# Fitting an antibody to a Bacteroidales acyl carrier protein

How do you grip a surface where acidic loops, serine hydroxyls, arginines and exposed hydrocarbon lie side by side? Polar groups need partners to replace the water they lose, while greasy patches need a matching shape. That is the problem posed by our target, an acyl carrier protein from Bacteroidales.

Here is the target: IFTMEINEFIEKFAEVVEVEDASALNADTKFRDLDEWSSLAGLSVITMFDEDFNVELTVAEFRQAVTVGDLYNMLEK

And here is our starting antibody Fv: VH: QVQLQQSRAELARPGASVKMSCKASGYTFTLNLLQWVKQRPGQALEWIGYIYSRKNIIKNNQKFKDKATLTADKSSSTAYMQLSSLTSDDSAVYYCAREKGQFEYWGQGTTLTVSS VL: DIVLTQSPAILSVTPGDSVSLSCRASQSGLAILHWYQQRSHESPRLLITYADTLASGIPSRFSGNGSGTDFTLNINSVETEDFGMYFCQQIGFEPFTFGGGTKLEIK

The two are predicted to dock like this:
């Protein structure tokens, strides 16, 4: 069951990764290409899924995601 | 172009301390992790830790917690590593690297030789 | 700590041979495994990211595959510039760790 619209998810993602220009993000954004991306950002996203959405992402599942939209779709796993 | 310029080779005595530097250019220093790695001659690479200067977050491999102190100067885009209480086991090449999920760009290395 | 065991320790080959280098992890579930090349007296160079993705500027004769605990770096038709050390690295679990390396040398 989704509890959040994609635009709300994008805003939360941008906050967690600390993206400077969140207005440029959309569902097709390849998040590993962001200037702000790092292994710490990746950990923060996995933590966000667990703490904010009660979804436990494994590292293997996270690796399969390429875009912000892919991450959003993983909320309903 | 991304470049990490490390300080020159160091010769030190047991018990001393040294501080080496890694100056970054060609990217925004504060947005990525700056990683440090040790490589003794003919041996594997060992992860020392990183600094995320945007938030002043420092993470150390527990093995190096009391050996290596990581700092940075944001205004000069320079990371520093101080090694204390030197022994011969500290003789190695030390690399810094820019990390964006992988260690994408590496400095040229700083060689430390510890001898009596 | 995650241990990465690379085999063989030394590969002696003739230019033009195709080879595979193994990296075995002590735990499964590693999704963040990278490969580096280190030529004599040089810094490491990123080759493969996330087990199977070629890094920018790396020749297509390099490729990677694997999952779980078993990962492979492939070099199709080794060239003289390819001799040196190859390391795998994991950054999925702290502390980050490297494999012991495989030396690729001329026969």
């Amino acid at each position: 069951i989704f509890t959040m619209e994609i635009n709300e998810f994008i805003e939360k993602f941008a906050e967690v990764v600390e993206v400077e220009d969140a207005s440029a993000l959309n569902a097709d954004t390849k998040f590993r290409d962001l200037d702000e991306w790092s292994s710490l950002a990746g950990l923060s996203v996995i933590t966000m899924f667990d703490e904010d959405f009660n979804v436990e992402l494994t590292v293997a599942e996270f690796r399969q995601a390429v875009t912000v939209g892919d991450l959003y779709n993983m909320l309903e796993k | 172009q991304v470049q990490l310029q490390q300080s020159r080779a160091e010769l030190a005595r047991p018990g001393a301390s040294v501080k080496m530097s890694c100056k970054a250019s060609g990217y925004t220093f504060t947005l990525n992790l700056l990683q440090w790695v040790k490589q003794r001659p003919g041996q594997a690479l060992e992860w020392i830790g990183y600094i995320y200067s945007r938030k002043n977050i420092i993470k150390n491999n527990q093995k190096f917690k009391d050996k290596a102190t990581l700092t940075a100067d944001k205004s000069s885009s320079t990371a520093y590593m101080q090694l204390s209480s030197l022994t011969s086991d500290d003789s190695a090449v030390y690399y810094c690297a820019r990390e964006k999920g992988q260690f994408e760009y590496w400095g040229q290395g700083t060689t430390l030789t510890v001898s009596s | 700590d995650i241990v990465l065991t690379q085999s063989p320790a030394i590969l002696s080959v003739t230019p033009g041979d195709s080879v595979s280098l193994s990296c075995r992890a002590s735990q499964s579930g590693l999704a963040i495994l990278h490969w580096y090349q280190q030529r004599s007296h040089e810094s490491p160079r990123l080759l493969i990211t996330y087990a199977d993705t070629l890094a920018s500027g790396i020749p297509s004769r390099f490729s990677g595959n694997g999952s779980g605990t078993d990962f492979t770096l492939n070099i199709n038709s080794v060239e003289t510039e390819d001799f040196g050390m190859y390391f795998c690295q994991q950054i999925g679990f702290e502390p980050f760790t490297f494999g012991g390396g495989t030396k690729l040398e001329i026969k």

Every structure and outcome here comes from a prediction model, with no binding measured. HC and LC mark the antibody's heavy and light chains, each numbered sequentially; residues without either label belong to the target. Each design is built on the running best and compared with it.

## HC G101F, LC D52N and LC F96W

At the start, HC G101 grazes S38 and S39, LC F96 grazes S39, and LC D52 forms a salt bridge with R63. Predicted affinity for this variant falls sharply. No reliable pose emerges. Larger rings may crowd S39, though we have also removed a charge.

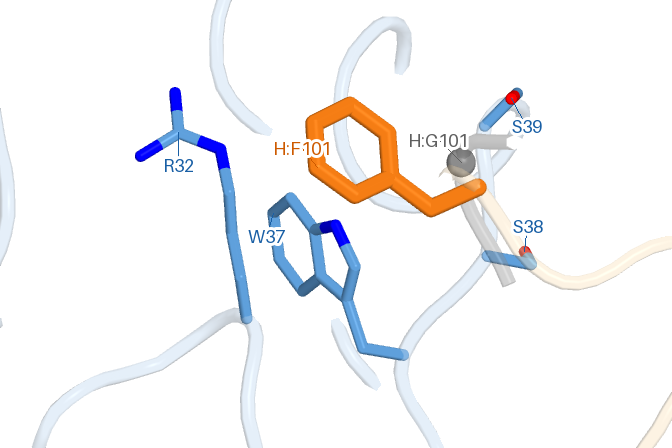
HC G101F near R32, W37, S38 and S39, with the old side chain gray, the new one orange and target residues blue. The close-ups each come from a single predicted structure, whose polar contacts are dashed; the text goes by what most predictions agree on, which may be fewer bonds.

## HC I57E, HC E99D and LC P95Y

HC E99 hydrogen-bonds to both the backbone and side chain of S39. HC I57 brushes L40, and LC P95 has no steady contact. These edits give a tighter predicted binder, our new running best.

HC D99 keeps both kinds of bond with a shorter side chain, LC Y95 packs against L40, and HC E57 makes no lasting contact. A less flexible anchor and better cover for the leucine could both help.

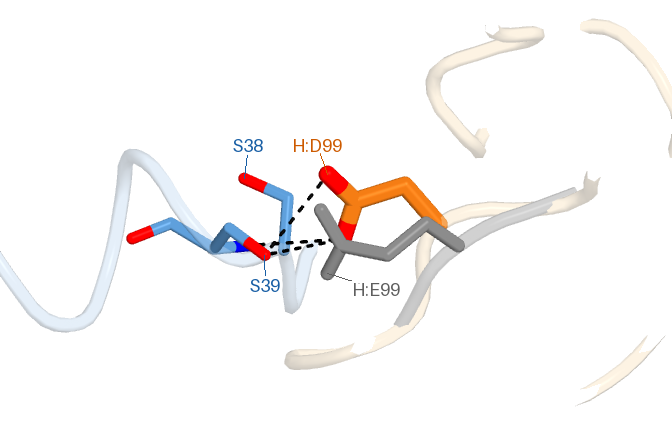
HC E99D beside S38 and S39.

## HC D99S, LC L30M, LC Y50P and LC I91S

HC D99 holds S39, LC L30 touches I46, LC Y50 rests on F62 and R63, and LC I91 meets S39 and L43. Carrying these edits, the binder is severely impaired in modelled binding. Its placement becomes uncertain, plausibly because a polar anchor and hydrophobic packing are disturbed together.

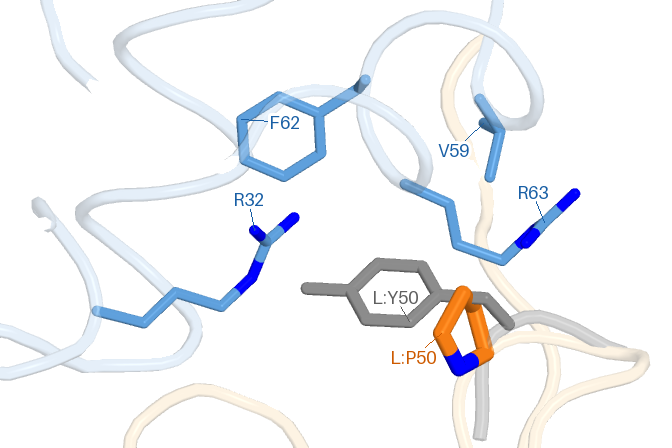
LC Y50P, laid onto the earlier design's pose, with R32, V59, F62 and R63.

## HC L31F, HC L33S and HC K55H

HC L31 lies against D35, HC L33 covers S38 and L40, and HC K55 pairs its charge with E18. Predicted affinity stays about the same, and we keep the running best.

HC F31 adds E20 and E36, HC S33 only skims L40, and HC H55 trades the salt bridge for a hydrogen bond. Gains and losses may cancel.

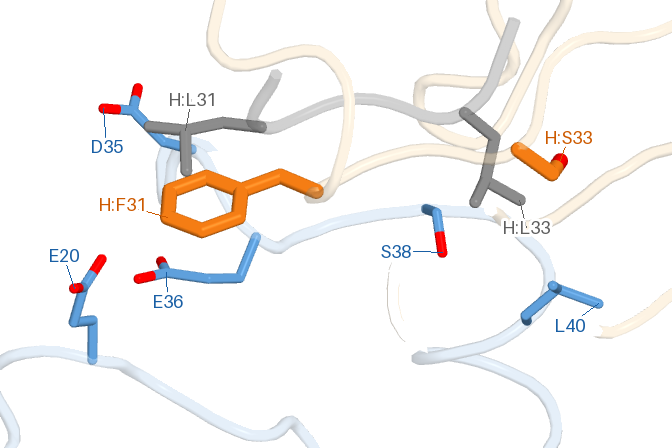
HC L31F and HC L33S with E20, D35, E36, S38 and L40.

## LC Y50W

Now take LC Y50 alone, packed against F62 and R63. With tryptophan there, we get a looser predicted binder than the running best. The indole keeps both partners, reaches V59, and the residue's backbone bonds to R63. Those extra contacts do not explain the decline.

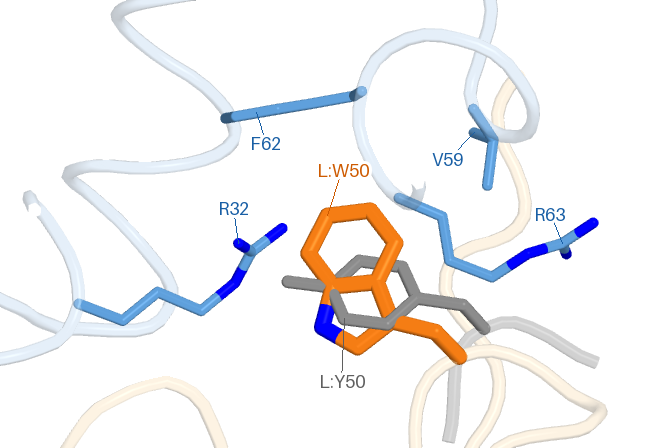
LC Y50W among R32, V59, F62 and R63.

## HC L33P

HC L33 sits over S38 and L40, where a target loop enters a helix. Carrying proline instead, the binder is greatly improved in predicted binding and becomes the running best.

HC P33 touches the same residues, but look at its neighbours: HC Y52 now packs on L40, HC D99 on S38 and HC K100 on D35, although HC R54 loses its salt bridge to E20. Proline restricts the backbone, so its compact ring probably shapes the loop and lets nearby side chains settle.

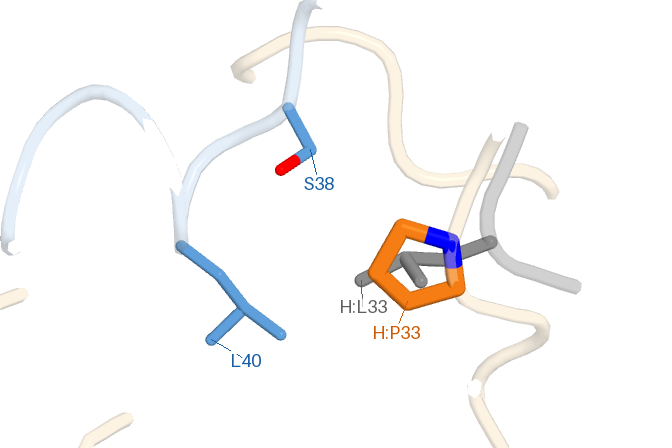
HC L33P against S38 and L40.

## HC L31F, HC P33L and LC F96Y

HC L31 touches D35, HC P33 covers S38 and L40, and LC F96 lightly meets S39 and L40. Predicted affinity goes down.

HC F31 spreads across the acidic loops and LC Y96 hydrogen-bonds to S39. HC L33 keeps its partners, but the packing gained by HC D99 and HC K100 disappears, making the lost proline the likeliest cause.

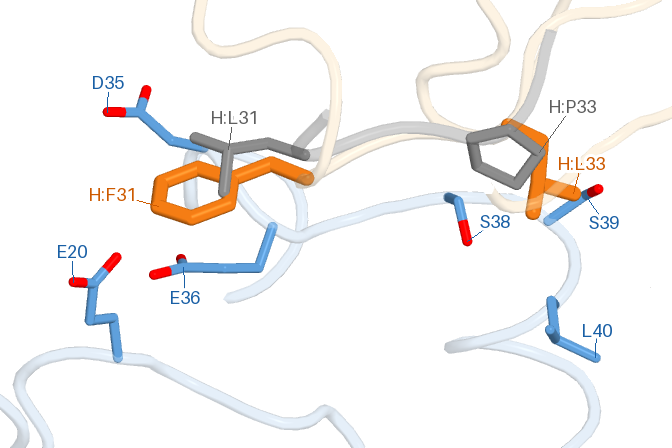
HC L31F and HC P33L with E20, D35, E36, S38, S39 and L40.

## LC F93N

LC F93 has no steady partner on the target. With asparagine, the binder is expected to be about as tight as the running best, which stays. LC N93 merely brushes L43, suggesting a peripheral position.

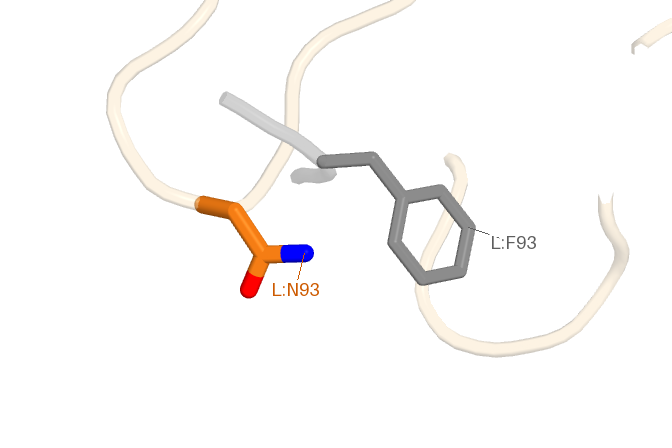
LC F93N, with no target residue close enough to be drawn.

## LC L30N, LC I91F, LC G92S and LC F96L

LC L30 packs on I46, and LC I91 on S39 and L43. LC G92 skims L43, while LC F96 skims S39 and L40. Carrying these edits, the binder is essentially unchanged in computed binding, so we leave them behind.

LC N30 shifts to V59, LC F91 keeps both partners, and LC S92 and LC L96 lack steady contacts. This edge seems adaptable.

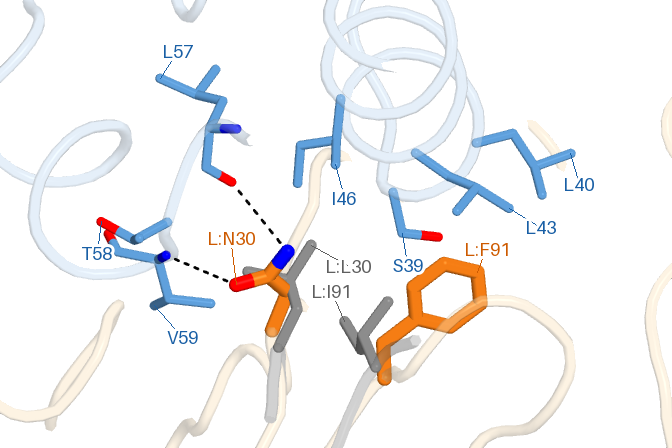
LC L30N and LC I91F with S39, L40, L43, I46 and V59.

## HC N56D, LC L30N, LC D52A and LC E94P

LC L30 touches I46, and LC D52 packs and pairs with R63. HC N56 and LC E94 make no steady contact. Predicted affinity goes up, and this becomes the running best.

LC A52 still touches R63, without the salt bridge, and the other new residues stay clear of the target. Meanwhile LC A31 gains I46, and LC I32 gains G42 and I46. Closer packing along that helix may outweigh the charge pair, though no single edit can claim the credit.

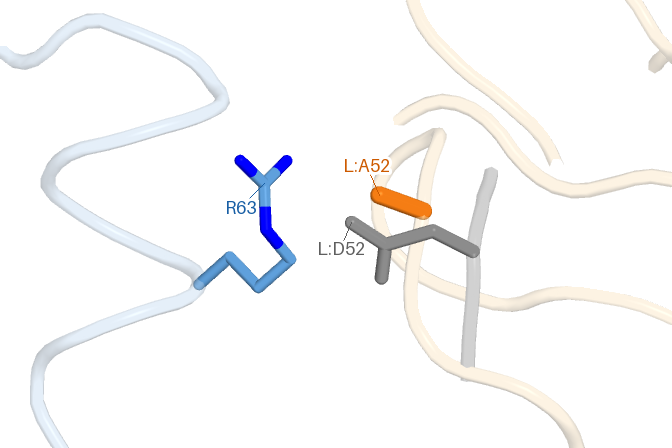
LC D52A beside R63.

## HC G101R

HC G101 lies in light contact with W37, S38 and S39. With arginine there, we get a far looser predicted binder.

The new contacts look attractive: a salt bridge to D33, packing on R32 and W37, and backbone bonds with R32 and S39. But LC A31 loses I46, and LC I32 loses G42 and F62. Making room for a side chain probably shifts the light chain out of its hydrophobic seat.

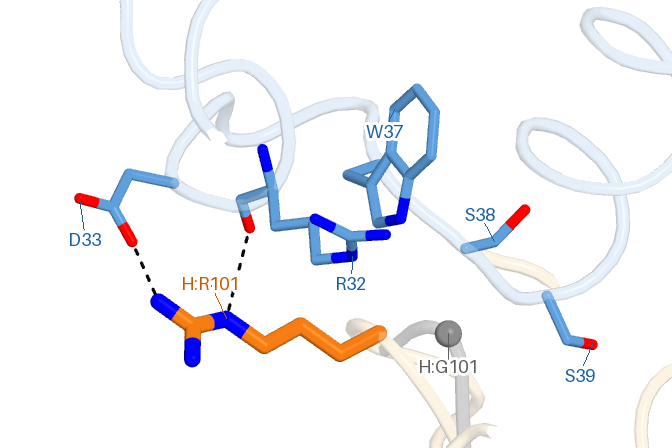
HC G101R among R32, D33, W37, S38 and S39.

## HC D99Q, LC A31T and LC I32W

HC D99 anchors S39, LC A31 touches I46, and LC I32 fits against G42, I46 and F62. Carrying these edits, the binder is badly impaired in predicted binding. The model finds no dependable pose. A neutral amide may hold S39 less well, and tryptophan may overfill the space beside the helix.

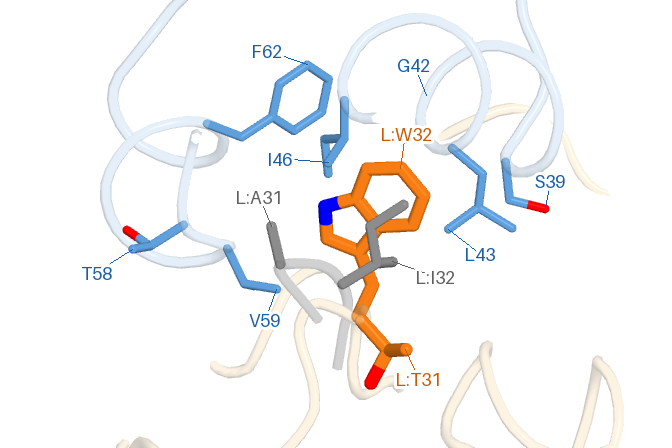
LC I32W and LC A31T with G42, L43, I46, V59 and F62.

## HC P33F, LC A31G, LC Y50F and LC Y95W

HC P33 covers S38 and L40, LC A31 meets I46, and LC Y95 meets L40. LC Y50 lies against R32, F62 and R63, hydrogen-bonding to both arginines. Predicted affinity drops steeply.

LC W95 keeps L40, but HC F33 loses it, LC G31 loses I46, and LC F50, lacking the hydroxyl, loses R32. HC N32 also releases the backbone of D35 and W37, suggesting that the loop around the former proline has moved.

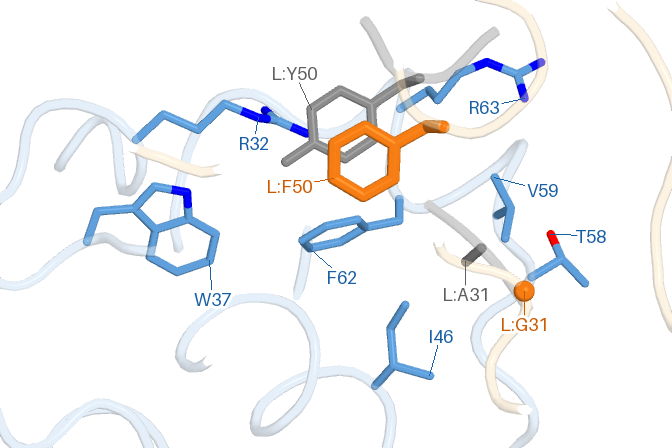
LC Y50F and LC A31G with R32, I46, V59, F62 and R63.

## HC P33N, HC D99Q and HC G101H

All three original residues meet S38, with HC P33 also on L40 and HC D99 bonded to S39. The edited antibody is a much looser predicted binder than the running best. No trustworthy pose remains; loop rigidity, charge and clearance have changed together, and any could be responsible.

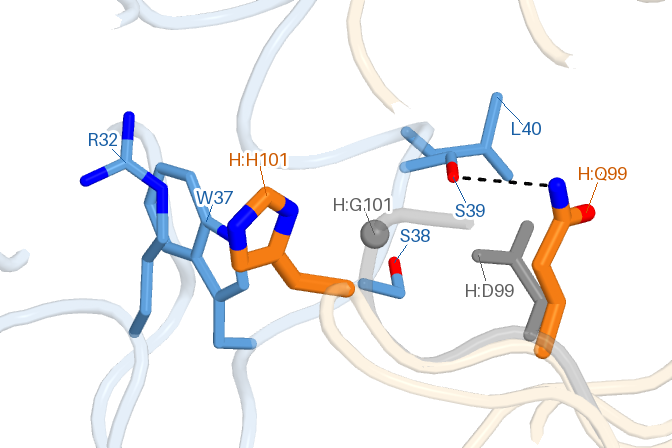
HC G101H and HC D99Q with R32, W37, S38, S39 and L40.

## HC D99S, HC G101N, LC A31Y and LC I32W

HC D99 and HC G101 sit at S38 and S39, while LC A31 and LC I32 share I46. Carrying these edits, the binder is heavily impaired in modelled binding. The model cannot place it with confidence. We have probably weakened the anchor while adding bulk where there is little room.

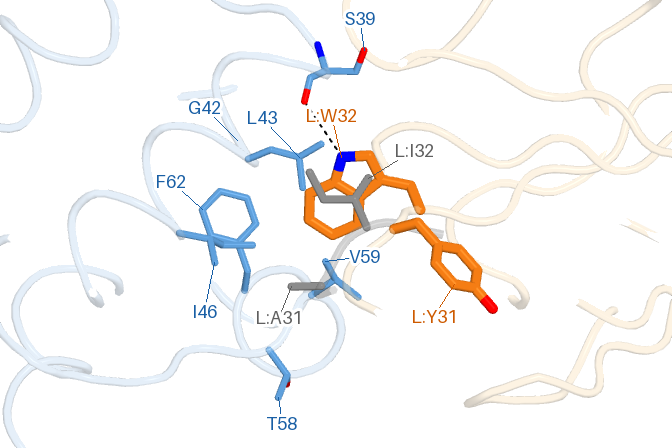
LC I32W and LC A31Y with G42, L43, I46, V59 and F62.

## HC L31F, HC P33Q and HC E57K

HC L31 grazes E20, D35 and E36, HC P33 packs on S38 and L40, and HC E57 grazes L40. Predicted affinity goes down.

HC F31 packs on D35 and HC K57 forms a salt bridge with E18. However, HC Q33 only brushes S38, and HC Y52 leaves L40. The added charge pair apparently cannot repay the lost fit.

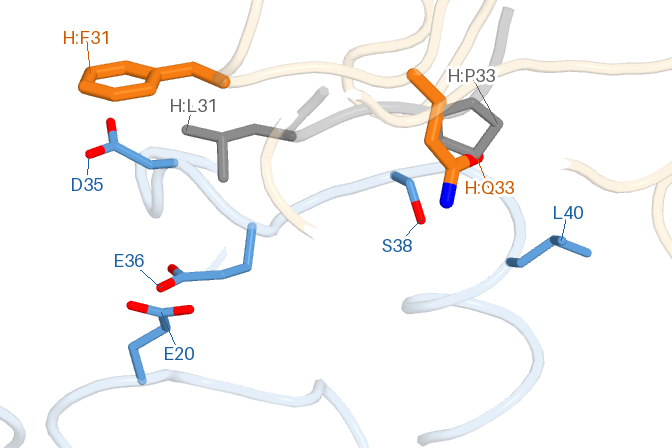
HC P33Q and HC L31F with E20, D35, E36, S38 and L40.

## HC N32D, HC P33S and LC I32L

HC N32 bonds to the backbone of D35 and W37, HC P33 covers S38 and L40, and LC I32 contacts G42, I46 and F62. The result is a looser predicted binder.

LC L32 keeps its partners and adds L43, but HC S33 loses contact and HC D32 only grazes D35. Aspartate lacks the amide's hydrogen-bond donor and brings negative charge to an acidic loop, so it may share the blame with the missing proline.

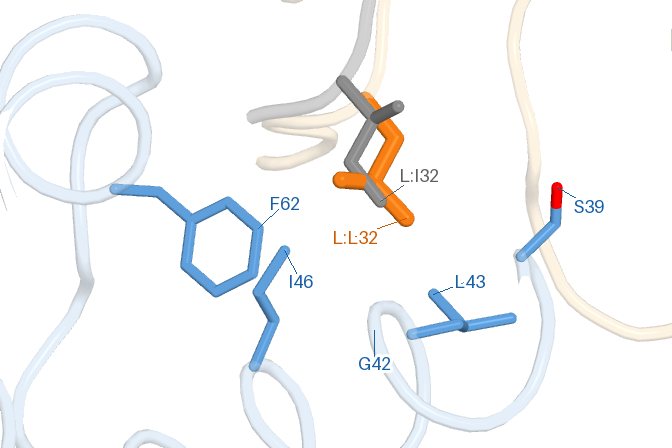
LC I32L with S39, G42, L43, I46 and F62.

## HC Y50L, HC D99E and LC A31L

HC Y50 packs on L40, HC D99 holds S38 and S39, and LC A31 touches I46. Carrying these edits, the binder is impaired in predicted binding.

HC E99 still bonds to S39 but no longer packs on S38. HC L50 loses L40, and LC L31 leaves I46 to skim V59. The anchor survives, so poorer packing around it is the likely cost.

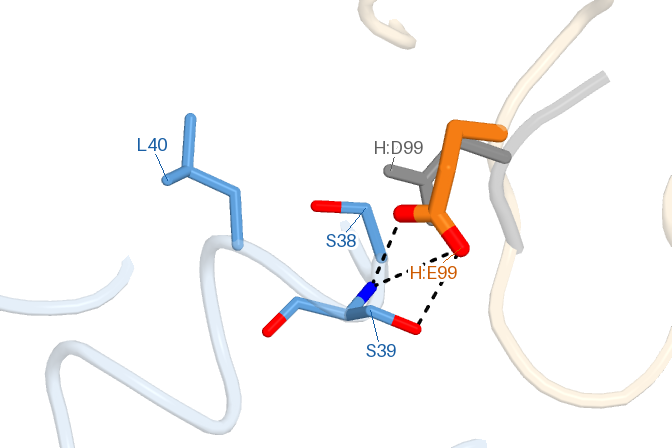
HC D99E beside S38, S39 and L40.

## What this target wants

Our best design carries HC L33P, HC N56D, HC I57E, HC E99D, LC L30N, LC D52A, LC E94P and LC P95Y. It has a confidently modelled interface and is predicted to bind far better than the start.

Here is its sequence: VH: QVQLQQSRAELARPGASVKMSCKASGYTFTLNPLQWVKQRPGQALEWIGYIYSRKDEIKNNQKFKDKATLTADKSSSTAYMQLSSLTSDDSAVYYCARDKGQFEYWGQGTTLTVSS VL: DIVLTQSPAILSVTPGDSVSLSCRASQSGNAILHWYQQRSHESPRLLITYAATLASGIPSRFSGNGSGTDFTLNINSVETEDFGMYFCQQIGFPYFTFGGGTKLEIK

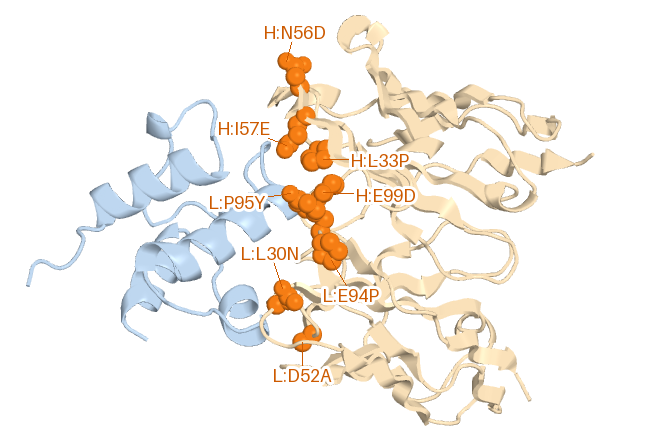
The final complex, with the target pale blue, the binder pale orange and side chains that differ from the start as orange spheres.

The predictions favor a close fit around S38, S39 and L40. Single edits give the clearest evidence: compact, rigid proline over leucine at HC 33, glycine over arginine at HC 101, and tyrosine over tryptophan at LC 50, facing R32, F62 and R63.

More tentatively, the combined edits favor a short carboxylate at HC 99 for S39, and an amide at HC 32 for the backbone of D35 and W37. They favor aromatic cover for L40, supplied by HC Y50, HC Y52 and LC Y95, and modest aliphatic side chains at LC 31 and LC 32 against I46. HC R54, HC K55 and HC K100 complete the rim with polar contacts.

What the predictions discourage is bulk at the tight positions, a neutral residue at HC 99, and adding salt bridges at the expense of packing.